Designing a nanobody against a Streptomyces recombinase family protein

The surface this nanobody covers is mostly helical, with small hydrophobic side chains lying among aspartates and arginines. It belongs to a recombinase family protein from an unclassified Streptomyces, and the sequence used may be just one domain. Every structure here is computed, and every gain, loss or tie is an estimate from calculation, not a measurement.

Target sequence: MKPLIYGYMRLFSDVTDQQVYATEQEMRRFAQAAGFQLAAVFHDVESGSHEAFYELGVALRRADAHDVVLPSLPHLSTNDVLQDALLDCLEDRFQAQVHVLATPATQDNLSPADKR

Starting nanobody: QVQLQESGGGLVQAGGSLRLSCAASGGLSSAFFLAWFRQAPGKAREFAAGIRNSDGRTDYEDSVKGRFTISRDNAKNTMYLQMNSLKPEDTAVYYCAALGDDDFDPEDVNGGLFYWGKGTQVTVSS

Structure prediction before any mutation:
């Protein structure tokens, strides 16, 4: 039985549906490789909203889950101080460990010969 | 339960100053982050200034750096926004906000992430 992990990402104003799908697939690949089941992905819209972040916190508590994956830290906030405070909130209020996707999948998954 | 109340808004000419206050009915020291957000006409609510409580770091949205200063007075449970060199583009409703833990407002189990004040209008005429 695999522990659950939840995804969180922000839909920046220039993001396409294809880019959103690709990011969610990266989260799914991370979850599989790390021994998690990806339960859901929460999305906030551009403009500094955190409604889905709160719903993520509620979901973590209801499922007794303790793991969150983000594409990168700016998805929490582009403000470094608020970003760190939101990490405090995930850890202390919602008892979750935060995982960050490391690099773009195309660069890590391809040898130099394959990229040619 | 903690409630937030803004004051100090109003109409001011460009180049002028205002000081906003945010009074809390409870302790602000348990919040992870204290902040001012603003919402200009027809736009979404956006971050303006904030303090991370654990280490006291502040940050500002780029357009207000050097002109706005956030501060707090723990003894009065009040946070402040000093706004100098005001521009017409600073016209907005300003909201104080707190990113609190569960004990910040135990009645807000289905609320949002931040506990918000009701807002105060700032209008800067050219």
């Amino acid at each position: 039985m695999k522990p659950l992990i939840y995804g969180y990402m922000r839909l920046f104003s220039d993001v396409t549906d294809q880019q959103v799908y690709a990011t969610e697939q990266e989260m799914r690949r991370f979850a599989q490789a790390a021994g998690f089941q990806l339960a859901a992905v929460f999305h906030d819209v551009e403009s500094g909203s955190h409604e889905a972040f709160y719903e993520l916190g509620v979901a973590l508590r209801r499922a007794d889950a303790h793991d969150v994956v983000l594409p990168s830290l700016p998805h929490l906030s582009t403000n470094d101080v608020l970003q760190d405070a939101l990490l405090d909130c995930l850890e202390d209020r919602f008892q979750a460990q935060v995982h960050v996707l490391a690099t773009p999948a195309t660069q890590d998954n391809l040898s130099p010969a394959d990229k040619r | 339960q903690v409630q937030l109340q803004e004051s100090g808004g109003g109409l001011v000419q460009a180049g002028g100053s205002l000081r906003l206050s945010c009074a809390a009915s409870g302790g602000l020291s348990s919040a992870f982050f204290l902040a001012w957000f603003r919402q200009a006409p027809g736009k979404a609510r956006e971050f303006a200034a904030g303090i991370r409580n654990s280490d006291g770091r502040t940050d500002y949205e780029d357009s207000v750096k050097g002109r706005f200063t956030i501060s707090r007075d723990n003894a009065k449970n009040t946070m402040y926004l000093q706004m100098n060199s005001l521009k017409p583009e600073d016209t907005a409703v300003y909201y104080c906000a707190a990113l609190g833990d569960d004990d910040f407002d135990p009645e807000d189990v289905n609320g949002g992430l931040f506990y918000w004040g009701k807002g105060t209008q700032v209008t800067v005429s050219s």

Residues are numbered sequentially along each chain, not by an antibody scheme. Each variant is built on and compared with the baseline, the best design so far. Substitutions are always in the binder.

1. In the binder's CDR3, Glu107 has no steady contact with the target, and Gly112 only grazes the target's Tyr54. Is E107D/G112P a predicted upgrade over the baseline for binding? Yes, it's an upgrade, and both substitutions carry forward. Asp107 still makes no steady contact, but the binder's backbone gains hydrogen bonds to the target: Val109 to Arg61, Asn110 to Tyr54, and both Gly111 and Pro112 to Arg93. Proline may stiffen the loop in a useful shape, though this pairing cannot show which substitution deserves the credit.

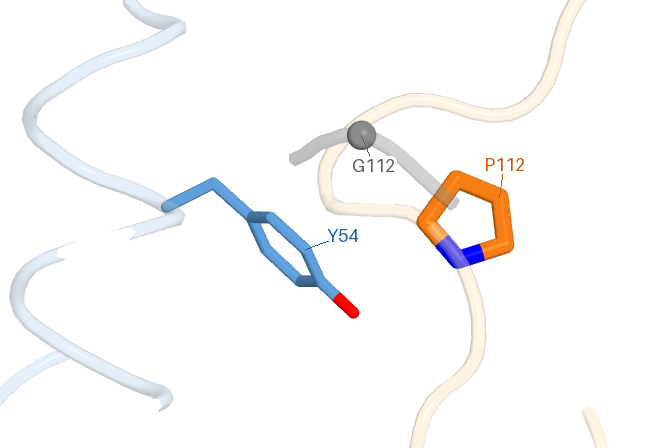
G112P is shown beside Tyr54, with the old side chain in gray, the new one in orange and target residues in blue. Only one of the repeated predictions is pictured each time, with dashes for its possible hydrogen bonds; the description keeps to bonds found in a majority of the models.

2. Asp59 in the binder's CDR2 hydrogen-bonds to the target's Asn79 and rests against both Asn79 and Val81. Could D59T give the binder a tighter modelled hold? Yes, a tighter hold, and Thr59 joins the baseline. The contacts are unchanged, so they don't explain the gain. Plausibly, threonine keeps the hydrogen bond while offering the hydrophobic Val81 a methyl group in place of a charge.

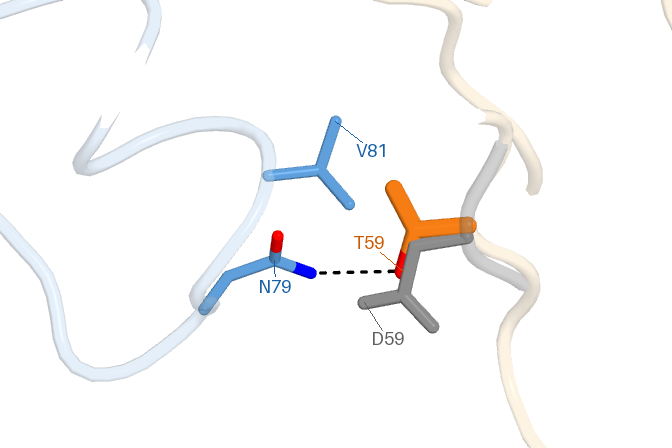
D59T is shown with the target's Asn79 and Val81.

3. The binder's Pro112 sits close to the target's Tyr54 and Arg93, touching them only lightly in this comparison. I'm curious: does P112Y leave the target bound more firmly in the prediction? No, much less firmly. Tyr112 merely brushes Tyr54, and the binder shifts position. Its Arg52 gains contact with the target's Ala85, but CDR3 loses the backbone hydrogen bonds from Val109 to Arg61 and from Asn110 and Gly111 to Tyr54. The loop probably depends on proline's constraint, and a large ring does not make up for it.

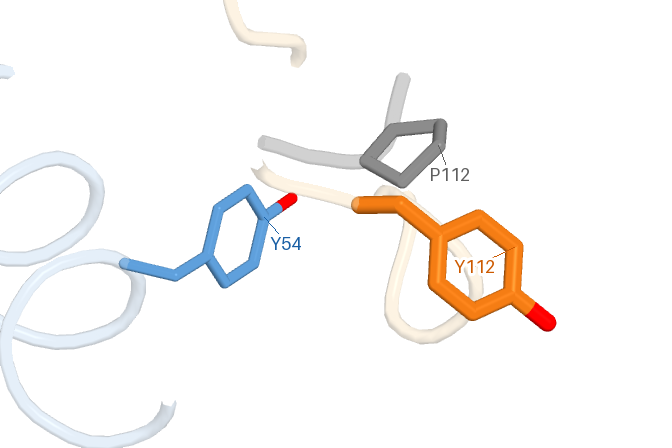
P112Y is shown with the target's Tyr54.

4. The binder's Thr59 meets the target's Asn79 and Val81, while Asp102 in CDR3 forms salt bridges with Arg61 and Arg93. Does T59D/D102Y weaken or strengthen predicted binding? It weakens it. Asp59 keeps the same contacts, and Tyr102 lies against both arginines and hydrogen-bonds to Arg61, but the salt bridges are gone. Losing them is a likely cost, yet the variant also undoes the favorable D59T, so the tyrosine cannot take the blame alone.

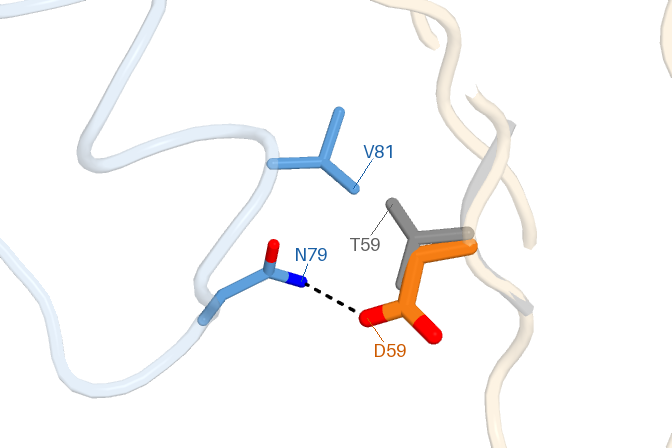
T59D is shown with the target's Asn79 and Val81.

5. Phe32 in the binder's CDR1 spreads across the target's Asp88, Cys89, Asp92 and Arg93. Any predicted binding penalty from F32R? Yes, a large one. Arg32 stays against Asp88 and Cys89 and forms a salt bridge with Asp92, but no longer reaches Arg93. Elsewhere, the binder's Arg52 picks up the target's Val81, and Gly111 loses its hydrogen bond to Tyr54. Although the nearby aspartates might seem to invite a positive charge, broad coverage by an aromatic ring appears to be worth more.

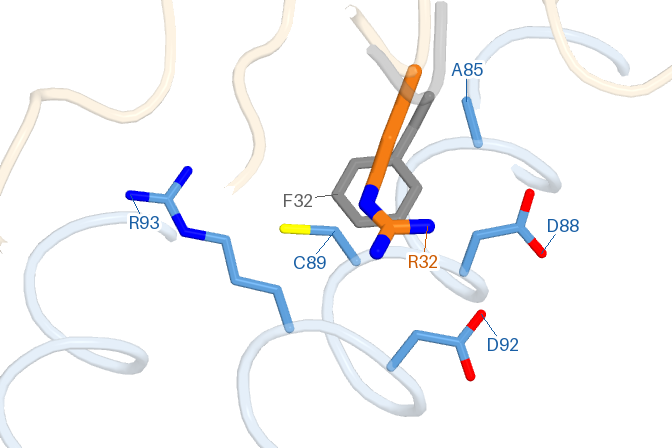
F32R is shown with the target's Ala85, Asp88, Cys89, Asp92 and Arg93.

6. Gly100 in the binder's CDR3 makes a backbone hydrogen bond to the target's Arg93. Is G100A an upgrade in computed binding? Yes, it's an upgrade, and Ala100 is kept. The same hydrogen bond remains, and no new contact accounts for the gain. Alanine allows fewer backbone shapes than glycine, so it may help the loop settle into its bound form.

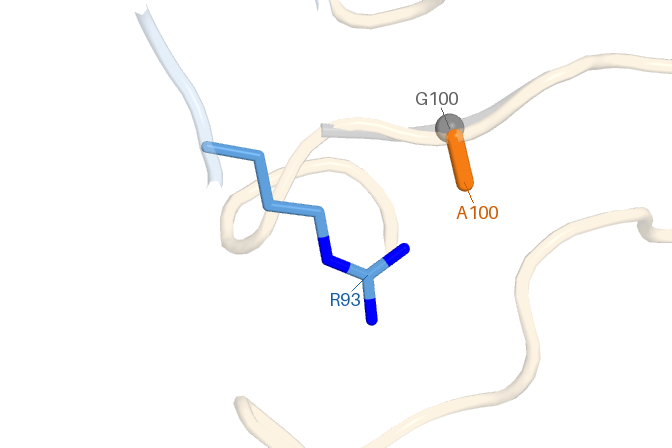
G100A is shown with the target's Arg93.

7. Thr58 in the binder's CDR2 has only a glancing contact with the target's Val81. Could T58S tighten the predicted hold? No, the hold stays similar, and the baseline keeps Thr58. Ser58 is just as peripheral, and a new hydrogen bond from the binder's Ser54 to the target's Asp88 brings no clear benefit. The lost methyl group seems to contribute little.

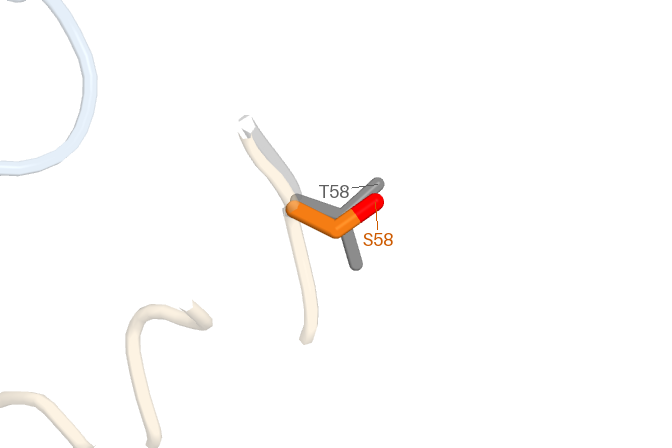
T58S is shown with no target residue close enough to be drawn.

8. Phe33 in the binder's CDR1 nestles against the target's Val81, Leu82 and Ala85. I'd appreciate some insight here: is the target expected to be bound more firmly with F33N? No, far less firmly. The binder can no longer be placed with confidence, so there are no new contacts to interpret. A small polar amide is probably a poor replacement for a ring covering three hydrophobic side chains.

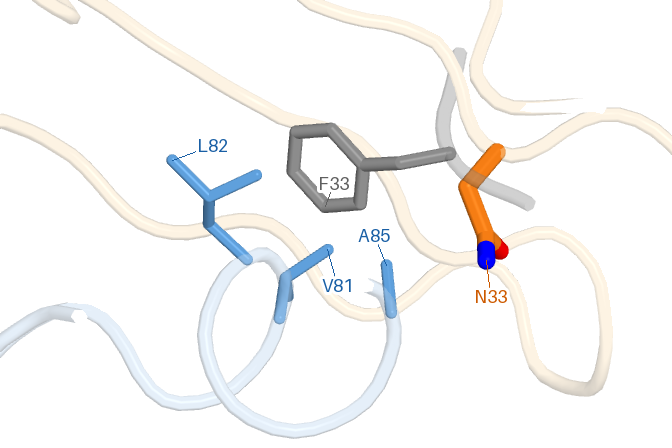
F33N is shown with the target's Val81, Leu82 and Ala85.

9. The baseline still has Phe32 lying over the target's Asp88, Cys89, Asp92 and Arg93. Does F32N weaken or strengthen modelled binding? It weakens it sharply. Asn32 only skims Ala85, Asp88 and Cys89. With both a long charged residue and a short neutral one faring badly, the common cause is probably the loss of phenylalanine's wide, flat face.

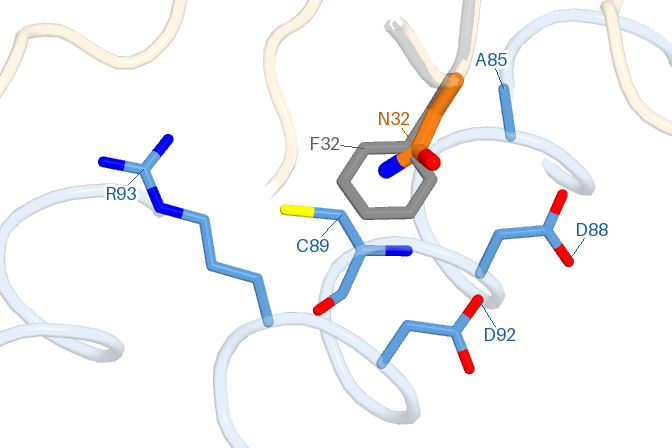
F32N is shown with the target's Ala85, Asp88, Cys89, Asp92 and Arg93.

10. The binder's Asp102 pairs its negative charge with the target's Arg61 and Arg93. Any computed binding penalty from D102L? Yes, a penalty. Leu102 leans on Arg93 but forms neither salt bridge. This time the position changes alone, which supports the idea that the two arginines are better served by an acid than by nonpolar contact.

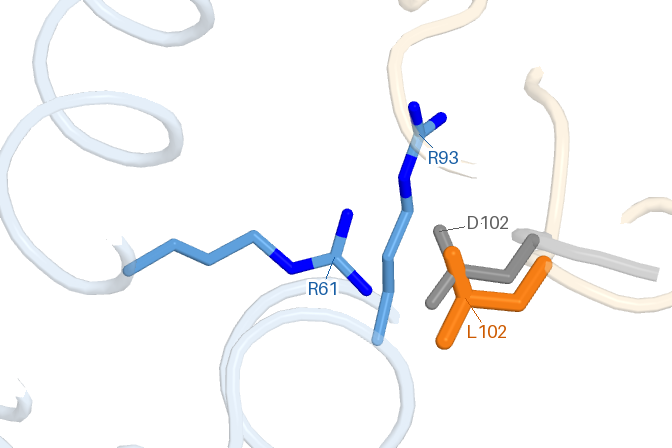
D102L is shown with the target's Arg61 and Arg93.

11. Arg52 in the binder's CDR2 lies along the target's Asp84 and forms a salt bridge with Asp88. Is R52F a predicted upgrade over the baseline? No, it's a steep downgrade, and no reliable binding pose emerges. Phenylalanine cannot pair with either aspartate, so the likely problem is that an acidic patch loses its positive partner.

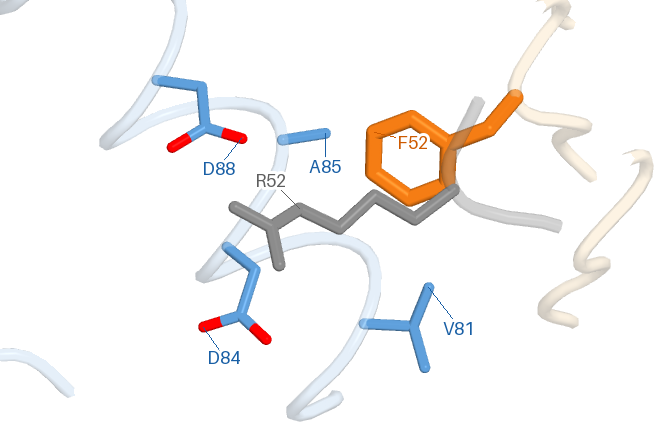
R52F is shown with the target's Val81, Asp84, Ala85 and Asp88.

12. While the binder's Arg52 engages the target's Asp84 and Asp88, Leu99 in CDR3 sits against Ala85 and Leu86. Could R52K/L99N give a tighter hold in the model? No, a much looser hold, and again the binder's placement is uncertain. Lysine keeps the charge but lacks arginine's reach and hydrogen-bonding geometry, while asparagine puts a polar group where leucine met hydrophobic neighbors. Either or both could be responsible.

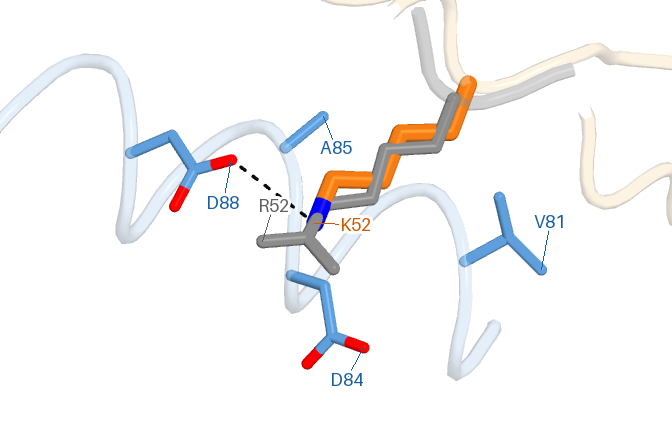
R52K is shown with the target's Val81, Asp84, Ala85 and Asp88.

13. The binder's Phe32 covers the target's Asp88, Cys89, Asp92 and Arg93, and the backbone of Ala100 hydrogen-bonds to that same arginine. I wonder, does F32K/A100P leave the target more firmly bound in the prediction? No, far less firmly. Lys32 makes only faint contact with Ala85, Asp88 and Asp92, and Pro100 grazes Arg93 without the hydrogen bond. The binder shifts: Arg52 trades the target's Asp84 and Asp88 for Val81, Arg57 loses its salt bridge with Asp84, and Asp102 presses against the like-charged Asp92. The result fits the earlier replacements of Phe32, but proline's share cannot be separated out.

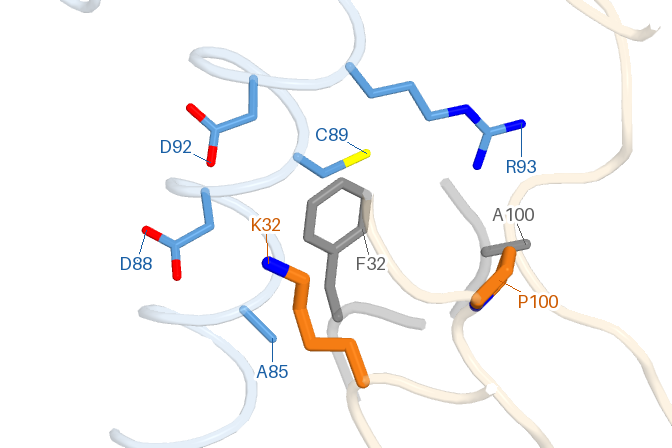
F32K/A100P is shown with the target's Ala85, Asp88, Cys89, Asp92 and Arg93.

14. In the current baseline, the backbone of the binder's Pro112 hydrogen-bonds to the target's Arg93. Does P112N weaken or strengthen expected binding? It weakens it. Asn112 only brushes Tyr54 and Arg93. The binder's Phe104 gains contact with the target's Gly57, Val58 and Arg61, but Leu99 leaves Leu86, and both Asp102 and Val109 lose their bonds to Arg61. As with tyrosine, the effects spread through CDR3, suggesting that proline organizes the loop.

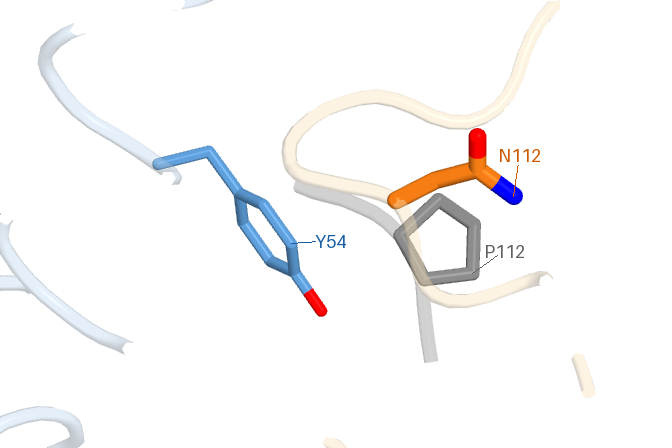
P112N is shown with the target's Tyr54.

15. In CDR3, the binder's Val109 makes a backbone hydrogen bond to the target's Arg61, and Leu113 rests on Phe53 and Tyr54. Any predicted binding penalty from V109I/L113S? Yes, a heavy one. Ile109 loses that bond and just skirts Val58 and Arg62, while Ser113 keeps only Tyr54. The binder gains a salt bridge from Asp101 to Arg93 and contact between Pro112 and Cys89, but loses the links from Leu99 to Ala85, Ala100 to Arg93 and Asp102 to Arg61. Removing leucine from an aromatic patch is a plausible cause, though neither substitution is tested alone.

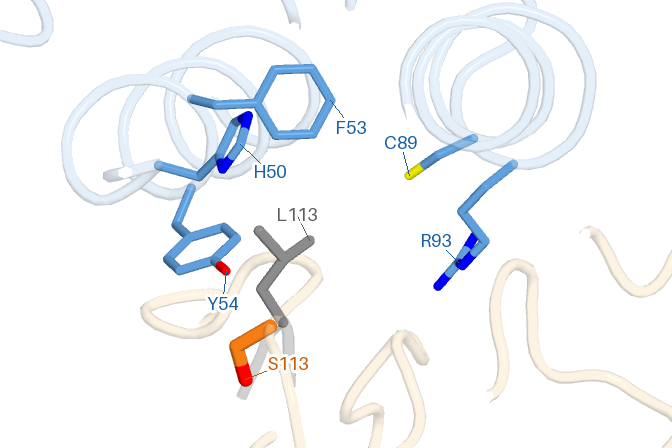
L113S is shown with the target's His50, Phe53, Tyr54, Cys89 and Arg93.

The best design overall is variant 6, which carries D59T/G100A/E107D/G112P. It is predicted to bind far better than the starting nanobody, and its interface is modelled with confidence.

Final nanobody: QVQLQESGGGLVQAGGSLRLSCAASGGLSSAFFLAWFRQAPGKAREFAAGIRNSDGRTTYEDSVKGRFTISRDNAKNTMYLQMNSLKPEDTAVYYCAALADDDFDPDDVNGPLFYWGKGTQVTVSS

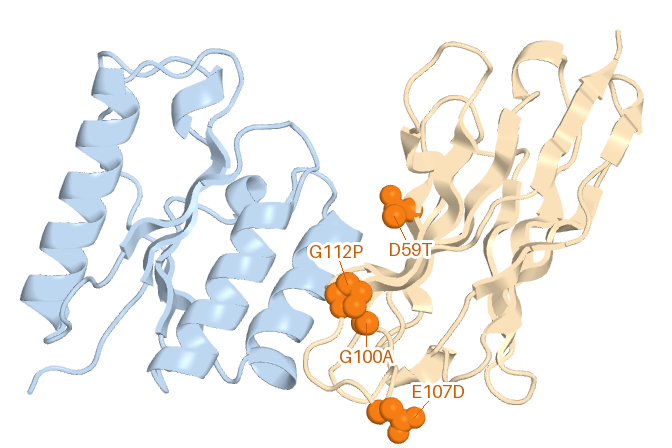
The whole final complex is shown with the target in pale blue, the binder in pale orange and the side chains that differ from the start as orange spheres.

Against this target, the predictions favor aromatic rings at binder positions 32 and 33, one covering the target's Cys89 and its charged neighbors, the other covering Val81, Leu82 and Ala85. They favor arginine at 52 for the target's Asp84 and Asp88, aspartate at 102 for Arg61 and Arg93, and threonine over aspartate at 59 beside Asn79 and Val81. The binder's Arg57 adds a salt bridge to Asp84 but is never varied. Leu99 and Leu113 supply hydrophobic contact, though the case for keeping them rests on paired substitutions.

The predictions also favor a CDR3 with alanine at 100 and proline at 112, whose backbone hydrogen-bonds to the target's Tyr54, Arg61 and Arg93. They argue against polar or charged replacements for the two phenylalanines, hydrophobic replacements for Arg52 or Asp102, and giving up the proline, even where the change brings a new contact.